User: A tryptophan sits at one end of a largely helical site on my target, a four-helix bundle protein from Bacteroidota. How does my 85-residue minibinder meet this site?

Target sequence: MHNFEKLLFWQKSIELAKEVYLICLDLPKDEKYGLISQIKRSAVSIPSNISEGAGRNNDREFYHFLGIANASSFELQTQLILTRELNLLHAERVNDLISKLNEIQRMIYTFKSNLKVKHKAGKSEI

Starting binder: QLSDEELLEELERESAGNPEITELDKELLIKVANGEANEALQKFLVQRFAQYARHQAEQEGVFEAIAADEDWDGDSAEELRARAQ

This is the structural model for those sequences.
Amino acid sequence: MHNFEKLLFWQKSIELAKEVYLICLDLPKDEKYGLISQIKRSAVSIPSNISEGAGRNNDREFYHFLGIANASSFELQTQLILTRELNLLHAERVNDLISKLNEIQRMIYTFKSNLKVKHKAGKSEI
Amino acid sequence: QLSDEELLEELERESAGNPEITELDKELLIKVANGEANEALQKFLVQRFAQYARHQAEQEGVFEAIAADEDWDGDSAEELRARAQ
């Protein structure tokens, strides 16, 4: 848990956040407190929740914070789709970011499925 | 042009009592993304982002939502909050 910075999807989320910050330079400046702020927050939230979950000494808590990171990734994806559909950003750059984001989503999903977290068997049997 | 040690000192000064991501934090993010940050700076970014996530979790009632999850058999919201430190 204490070497989470070596996790591939954490590193990719940092790289993605950098690319998001750079692409926001092309957004209209009157979106500074609206769309730009929301996109940057969503992009930072992904590695932030990975870091928070990894810092906890509990796989069930990590599982939950990875769920939050993944939810943040879908929020970012929606915001990026909006920039493309509103013609605020070049579609090729947006699609590239979405592709990288989808890769991170799959890596989080696979990592979560390997965590030692079990649903309560009695709950499903009751 | 700050050394890695001087940058870390400035980051610590700017982050004190401030849970929001600063311009210096963004510069650190880029440095880490480029593979140019030493281990201490990488660790700082990790802890900084954890602090940001805890702050957002507090404002959005996330710890209460975790504790209320019917599949959750772990700590109470108060315990989750305390352990995040």

Expert: Binder helices 2 and 3 cover the target's Trp10, Ile14, Tyr21 and the stretch from Val44 to Glu52, while later segments reach target Arg56 through Ile68. Every structure and binding outcome here is computed, not measured. Substitutions are always in the binder, and each variant is compared with the template, the best design so far.

User: What does Val32Trp + Ala53Leu do? Val32 touches target Trp10, and Ala53 lies against target Ser48, Asn49 and Glu52.

Expert: It is predicted to be deleterious, so the template stays. No reliable pose emerges, but both side chains grow, and either may crowd the interface.

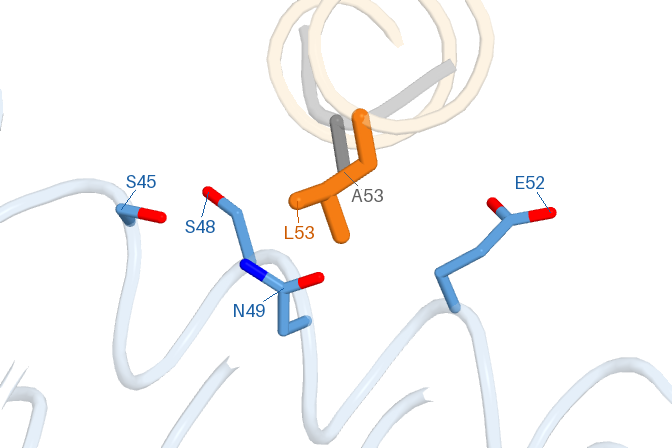
Ala53Leu, with the old side chain gray, the new one orange, and target Ser45, Ser48, Asn49 and Glu52 blue. Dashes in these pictures mark polar contacts in a single prediction; the discussion ignores those that don't recur across predictions.

User: And Lys26Ile + Phe63Tyr? Lys26 rests on target Tyr21, while Phe63 grazes target Arg56 and Phe65.

Expert: This pair is predicted to be strongly beneficial and becomes the template. Ile26 keeps the Tyr21 contact, and Tyr63 settles against Phe65. Isoleucine may offer the aromatic ring a firmer nonpolar surface than flexible lysine, though neither substitution can be credited alone.

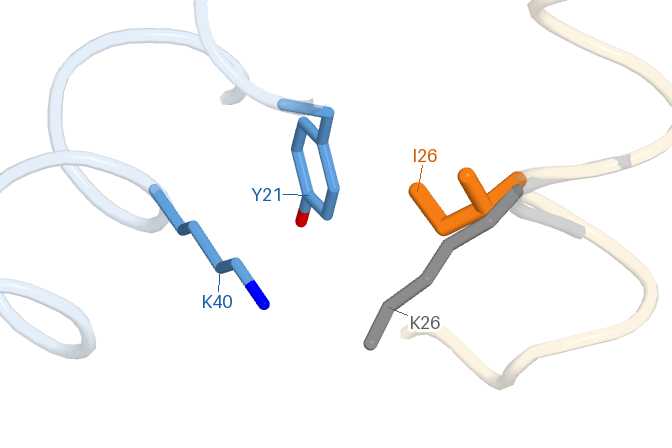
Lys26Ile beside target Tyr21 and Lys40.

User: What about Phe49Trp + Val62Phe? Phe49, in helix 3, sits among target Ile14, Val44, Pro47 and Ser48, and Val62 meets target Ile68.

Expert: The variant is predicted to be strongly deleterious and cannot be placed with confidence. The larger rings may not fit spaces that phenylalanine and valine already fill.

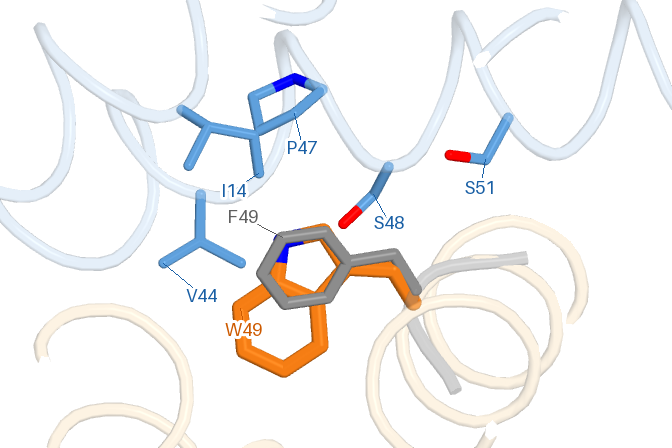
Phe49Trp among target Ile14, Val44, Pro47, Ser48 and Ser51.

User: How does Val46Ala + Ala53Gly fare? Val46 touches target Phe4 and Trp10, and Ala53 meets target Ser48, Asn49 and Glu52.

Expert: A strongly deleterious effect is predicted. Ala46 still reaches both rings, plus target Glu5, but Gly53 only skims the target. Smaller side chains probably loosen the packing, and glycine may also destabilize helix 3.

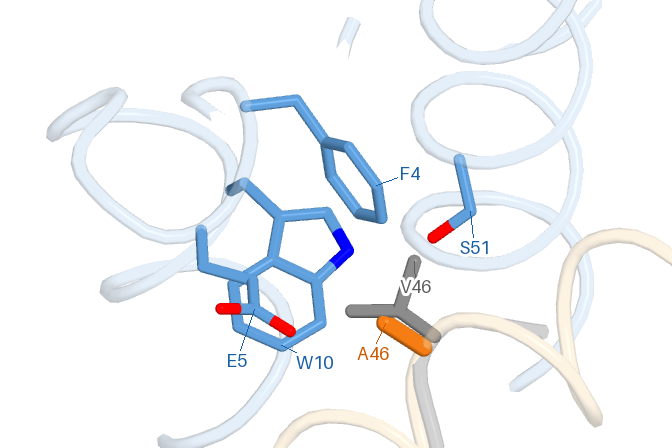
Val46Ala near target Phe4, Glu5, Trp10 and Ser51.

User: In helix 4, Tyr63 contacts target Phe65 and Ile66 contacts target His64. What happens with Tyr63Asp + Ile66Phe?

Expert: It is predicted to be neutral, and the template is unchanged. Neither new residue holds a steady contact, and binder Leu80 loses its partners, but binder Trp72 gains the target's Asp59, Tyr63 and Leu115. This region seems able to trade one set of contacts for another.

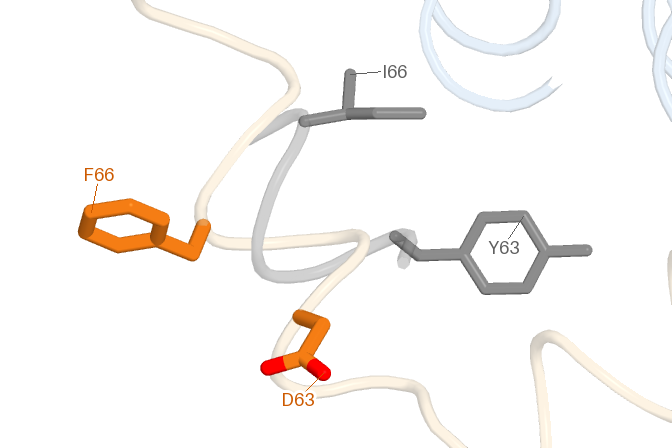
Tyr63Asp + Ile66Phe, with the old binder laid onto the new pose.

User: And Ile21Leu + Glu60Thr? Ile21, in a loop, touches target Val44, while Glu60 has no stable target partner.

Expert: These are predicted to be beneficial together and are carried forward. Leu21 stays on Val44, Thr60 remains without a partner, and binder Asp73 gains a backbone hydrogen bond with target Arg60. Leucine's shape may fit better, but the contacts do not settle the cause.

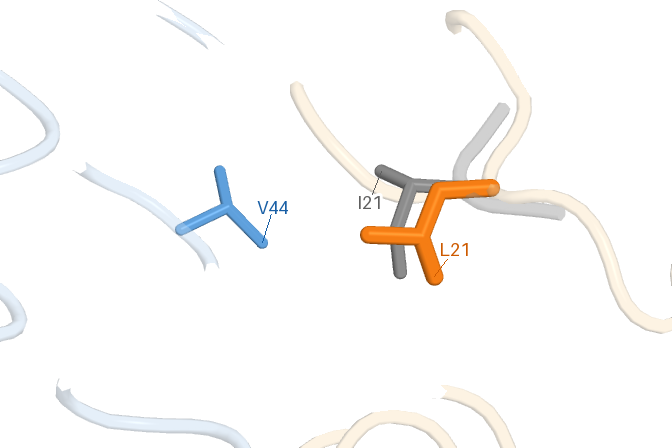
Ile21Leu beside target Val44.

User: What of Val46Asp + Asp75Asn? Val46 lies against target Phe4 and Trp10, and Asp75 is near the similarly charged target Glu61.

Expert: This is predicted to be strongly deleterious. Asp46 gives up the aromatic contacts and sits near target Glu5, while Asn75 brushes target Arg60. The binder shifts, and helix 2 loses contacts. Placing an acid at a nonpolar patch, beside another acid, probably outweighs any repulsion relieved at position 75.

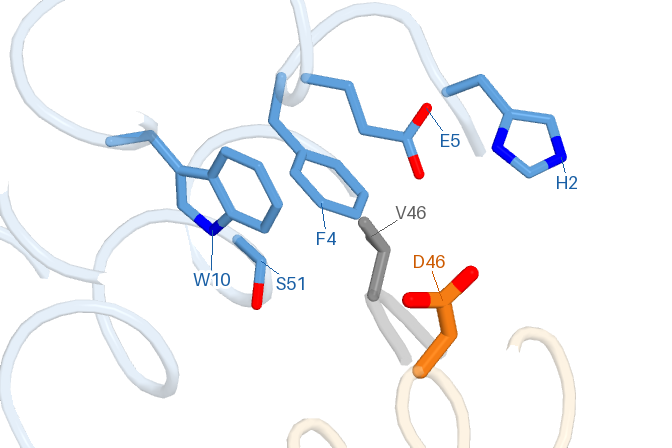
Val46Asp with target Phe4, Glu5 and Trp10.

User: Consider Ile26Ala + Leu80Arg. Ile26 touches target Tyr21, and Leu80 meets target Glu61 and makes a backbone hydrogen bond with target Arg56.

Expert: The prediction is strongly deleterious. Ala26 still reaches Tyr21, but Arg80 finds no lasting partner, and helix 2 loses contacts with target Ile14, Glu15 and Lys18 as the pose moves. Alanine may supply too little surface, or arginine may be repelled by Arg56.

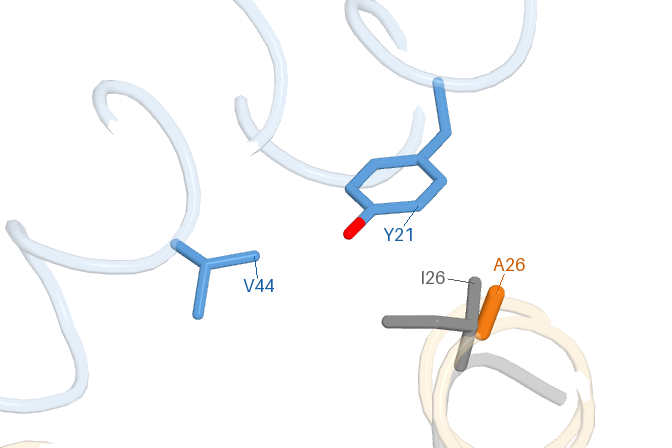
Ile26Ala near target Tyr21 and Val44.

User: Ala33 nestles against target Ile14, Glu15 and Lys18, and Arg54 forms a salt bridge with target Glu52. What does Ala33Ser + Arg54Ser do?

Expert: It is predicted to be strongly deleterious, with no dependable pose. Removing the salt bridge could be responsible, as could burying a hydroxyl against Ile14.

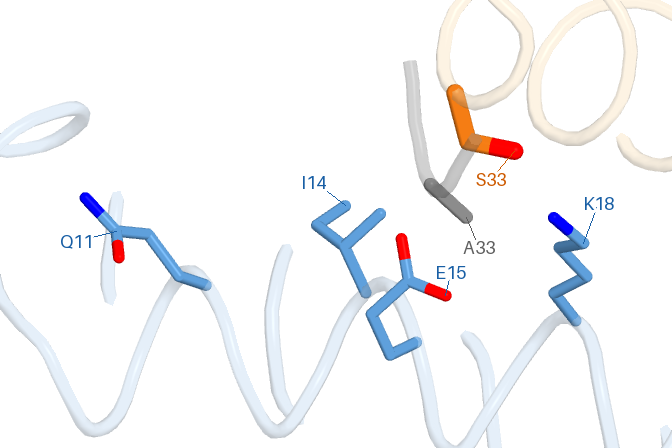
Ala33Ser beside target Gln11, Ile14, Glu15 and Lys18.

User: And Ala33Phe + Glu70Ile? That changes the same alanine, along with a loop residue that has a backbone hydrogen bond with target Lys120.

Expert: This too is predicted to be strongly deleterious, and the binder's placement is uncertain. Phenylalanine may be too bulky where helix 2 approaches the target, although the loop substitution could contribute.

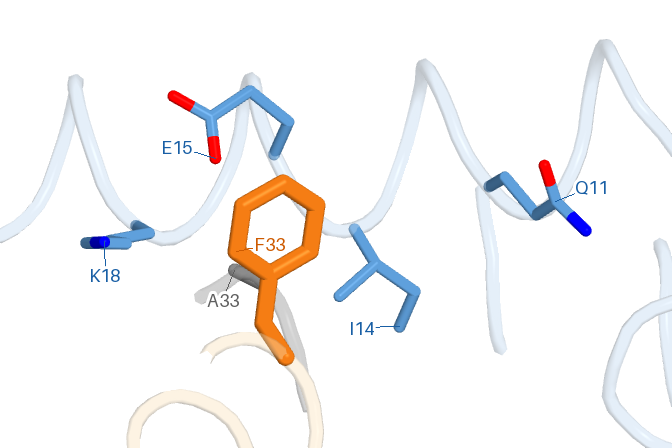
Ala33Phe with target Gln11, Ile14, Glu15 and Lys18.

User: How about Phe49His + Ala84Thr? Phe49 contacts target Ile14, Val44, Pro47 and Ser48, while Ala84 just reaches target Glu52 and Arg56.

Expert: The pair is predicted to be strongly deleterious. His49 hydrogen-bonds to Ser48 but loses the three nonpolar partners, and Thr84 makes no steady contact. A hydrogen bond apparently does not replace phenylalanine's hydrophobic packing.

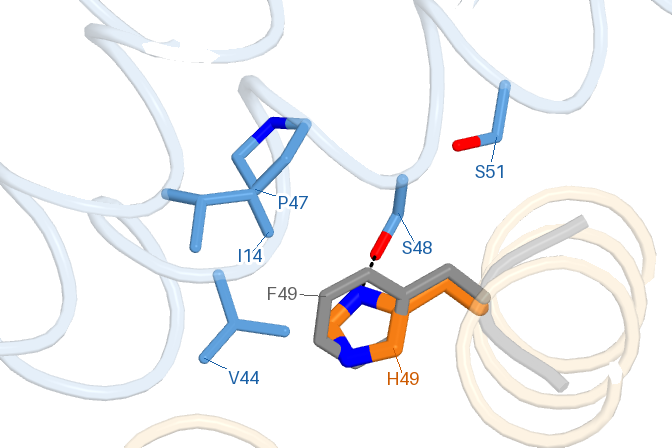
Phe49His among target Ile14, Val44, Pro47 and Ser48.

User: What about Ile26Val + Ala33Glu? Ile26 rests on target Tyr21, and Ala33 on target Ile14, Glu15 and Lys18.

Expert: A strongly deleterious result is predicted. Val26 keeps Tyr21 and adds target Lys40, while Glu33 lies close to the negative Glu15. The binder moves, separating its Val46 from target Trp10. Repulsion and bulk are plausible causes, and the serine, phenylalanine and glutamate variants together suggest that position 33 prefers something small and nonpolar.

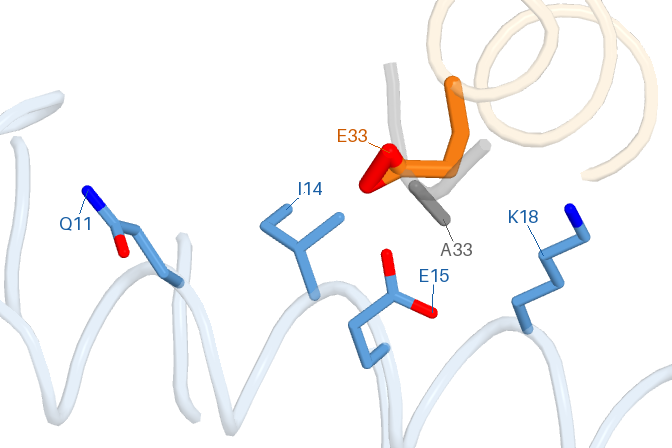
Ala33Glu near target Ile14, Glu15 and Lys18.

User: Ala50 lies against target Ser51 and Glu52, and Ile66 against target His64. How does Ala50Glu + Ile66Thr compare?

Expert: It is predicted to be strongly deleterious and yields no trustworthy pose. Position 66 also changes in the neutral variant, so suspicion falls more on Glu50, which brings bulk and negative charge next to Glu52.

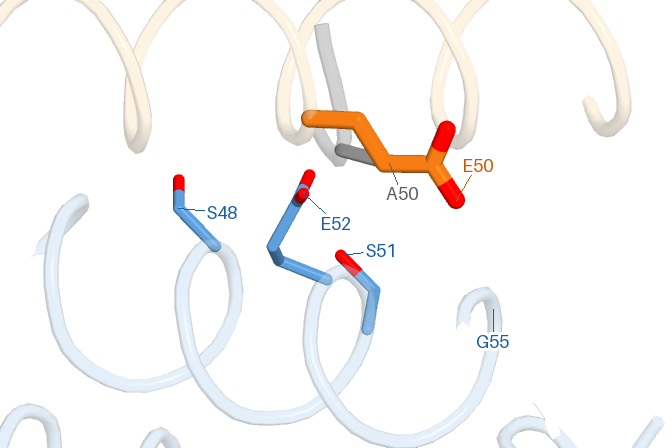
Ala50Glu beside target Ser48, Ser51, Glu52 and Gly55.

User: And Tyr52Leu + Tyr63Glu? Binder Tyr52 covers target Val44, and in this template binder Tyr63 hydrogen-bonds to target Arg56.

Expert: The variant is predicted to be strongly deleterious. In a displaced pose, Leu52 hardly reaches Val44, and Glu63 forms a salt bridge with Arg56 but approaches target Glu61. Since the neutral variant tolerates an acid at 63, reduced packing at 52 may matter more.

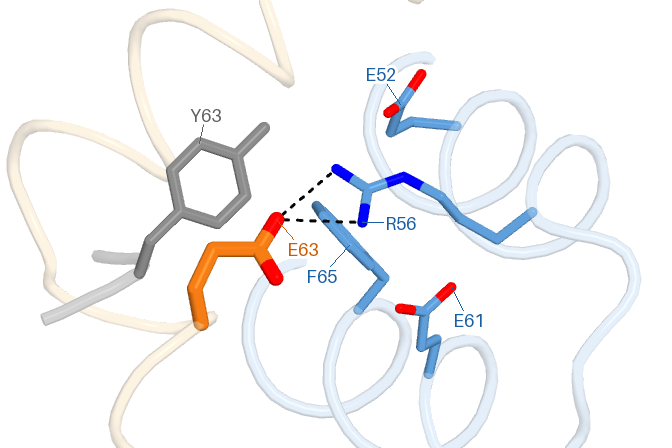
Tyr63Glu with target Glu52, Arg56, Glu61 and Phe65.

User: What does Asp71Glu + Leu80Tyr do? Asp71 grazes target Lys120, and Leu80 contacts target Arg56 and Glu61.

Expert: Its predicted effect is strongly deleterious. Glu71 gains a salt bridge with target Lys116, but Tyr80 has no stable partner, and binder Tyr52 leaves target Val44. The Leu80 contacts also vanish in the neutral variant, so their loss alone does not explain this.

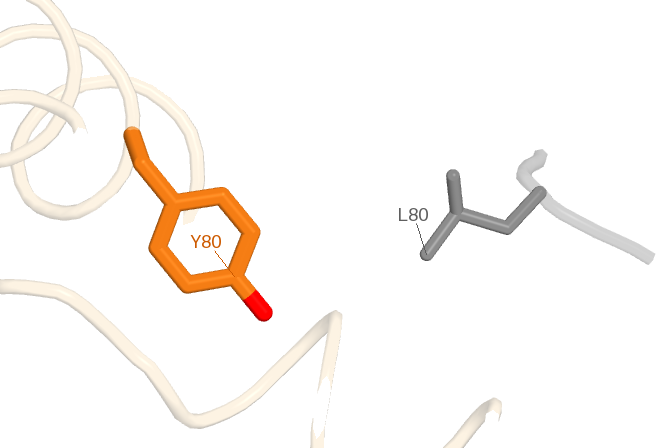
Leu80Tyr, with the old binder superimposed on the new pose.

User: Take Val46Tyr + Tyr63Gln. Val46 meets target Phe4 and Trp10, and binder Tyr63 hydrogen-bonds to target Arg56.

Expert: That is predicted to be strongly deleterious, leaving the pose unresolved. Tyrosine may overfill the space beside the two rings. Together with the alanine and aspartate variants, this suggests that position 46 suits a medium-sized nonpolar residue.

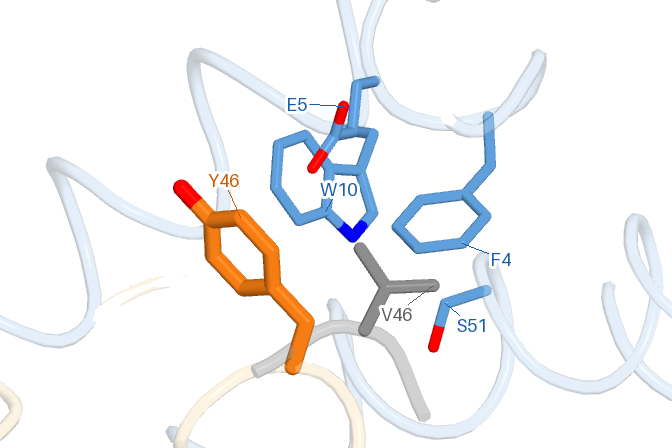
Val46Tyr near target Phe4, Glu5, Trp10 and Ser51.

User: How about Asn34Asp + Gln59Glu? Asn34 hydrogen-bonds to target Lys18, and Gln59 has no consistent target contact.

Expert: The pair is predicted to be beneficial and joins the template. Asp34 forms a salt bridge with Lys18, while Glu59 stays unpaired. Binder Ile30 also meets Lys18 and binder Thr60 reaches target Ile68, though binder Asp73 releases target Arg60. Adding a complementary charge without adding bulk is a likely reason, but its effect is not isolated.

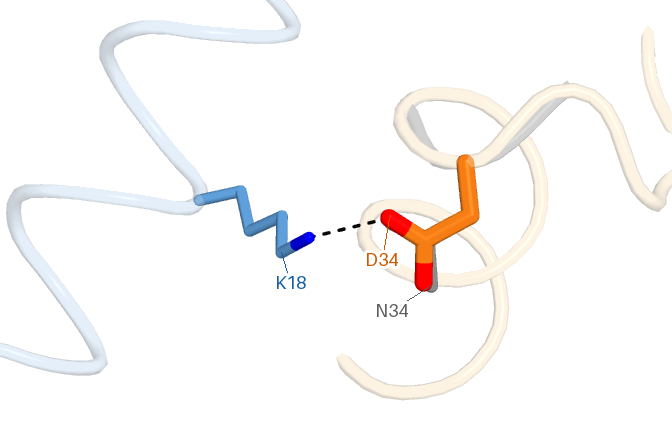
Asn34Asp beside target Lys18.

User: Leu29 lies against target Ala17 and Lys18, and Gln56 hydrogen-bonds to target Ser45. What happens with Leu29Ala + Gln56Phe?

Expert: It is predicted to be strongly deleterious, with no reliable placement. Alanine probably leaves a gap beneath helix 2, and phenylalanine cannot make glutamine's hydrogen bond, so either could be costly.

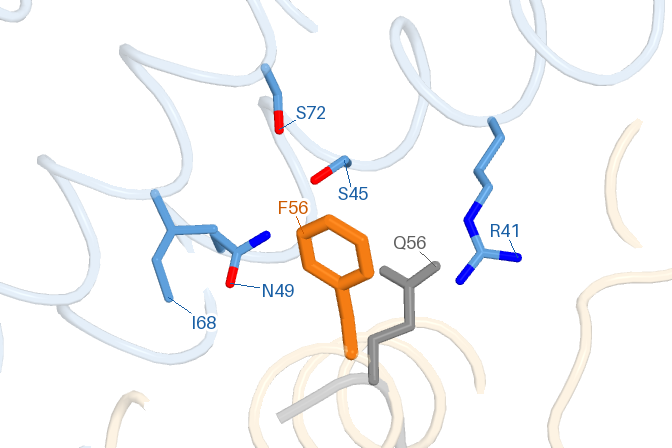
Gln56Phe among target Arg41, Ser45, Asn49, Ile68 and Ser72.

User: And Ile26Ser + Val32Thr? Ile26 sits on target Tyr21, while Val32 now only brushes target Trp10 and Ile14.

Expert: This is predicted to be deleterious, so the template stands. Ser26 still touches Tyr21, joined by binder Leu29, and Thr32 skims Ile14. Both substitutions replace hydrocarbon with a hydroxyl, which probably suits these largely nonpolar neighbors less well.

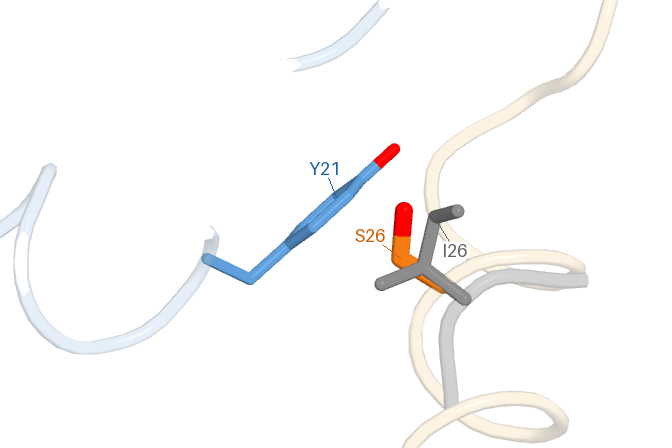
Ile26Ser beside target Tyr21.

User: Which design is best overall?

Expert: It carries Ile21Leu + Lys26Ile + Asn34Asp + Gln59Glu + Glu60Thr + Phe63Tyr, a combination predicted to be strongly beneficial relative to the start, with a confidently modelled interface.

Final binder: QLSDEELLEELERESAGNPELTELDIELLIKVADGEANEALQKFLVQRFAQYARHQAEETGVYEAIAADEDWDGDSAEELRARAQ

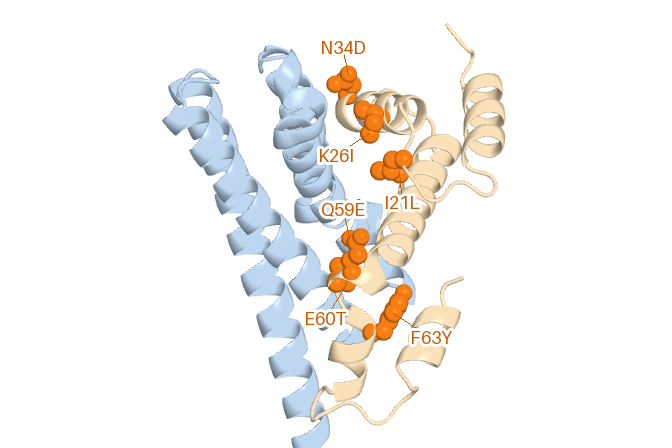
The whole final complex, with the target pale blue, the binder pale orange and side chains that differ from the start as orange spheres.

User: What does this target want from a binder?

Expert: Because substitutions come in pairs, each preference is an inference. The predictions favor a closely fitted nonpolar core on binder helix 3: Phe49 among target Ile14, Val44 and Pro47, Val46 against target Phe4 and Trp10, and Tyr52 over target Val44. Binder Leu21, Ile26 and Leu29 extend that surface, meeting target Val44, Tyr21 and Ala17 respectively. Alanine is favored at binder positions 33, 50 and 53, where there seems to be little room.

Around the core, the predictions favor matched polar partners: binder Asp34 with target Lys18, binder Arg54 with target Glu52, and binder Gln56 with target Ser45. Binder positions 63 and 66 appear more adaptable. The predictions argue against enlarging or trimming the core side chains, making them polar, and placing acids beside target Glu5, Glu15 or Glu52.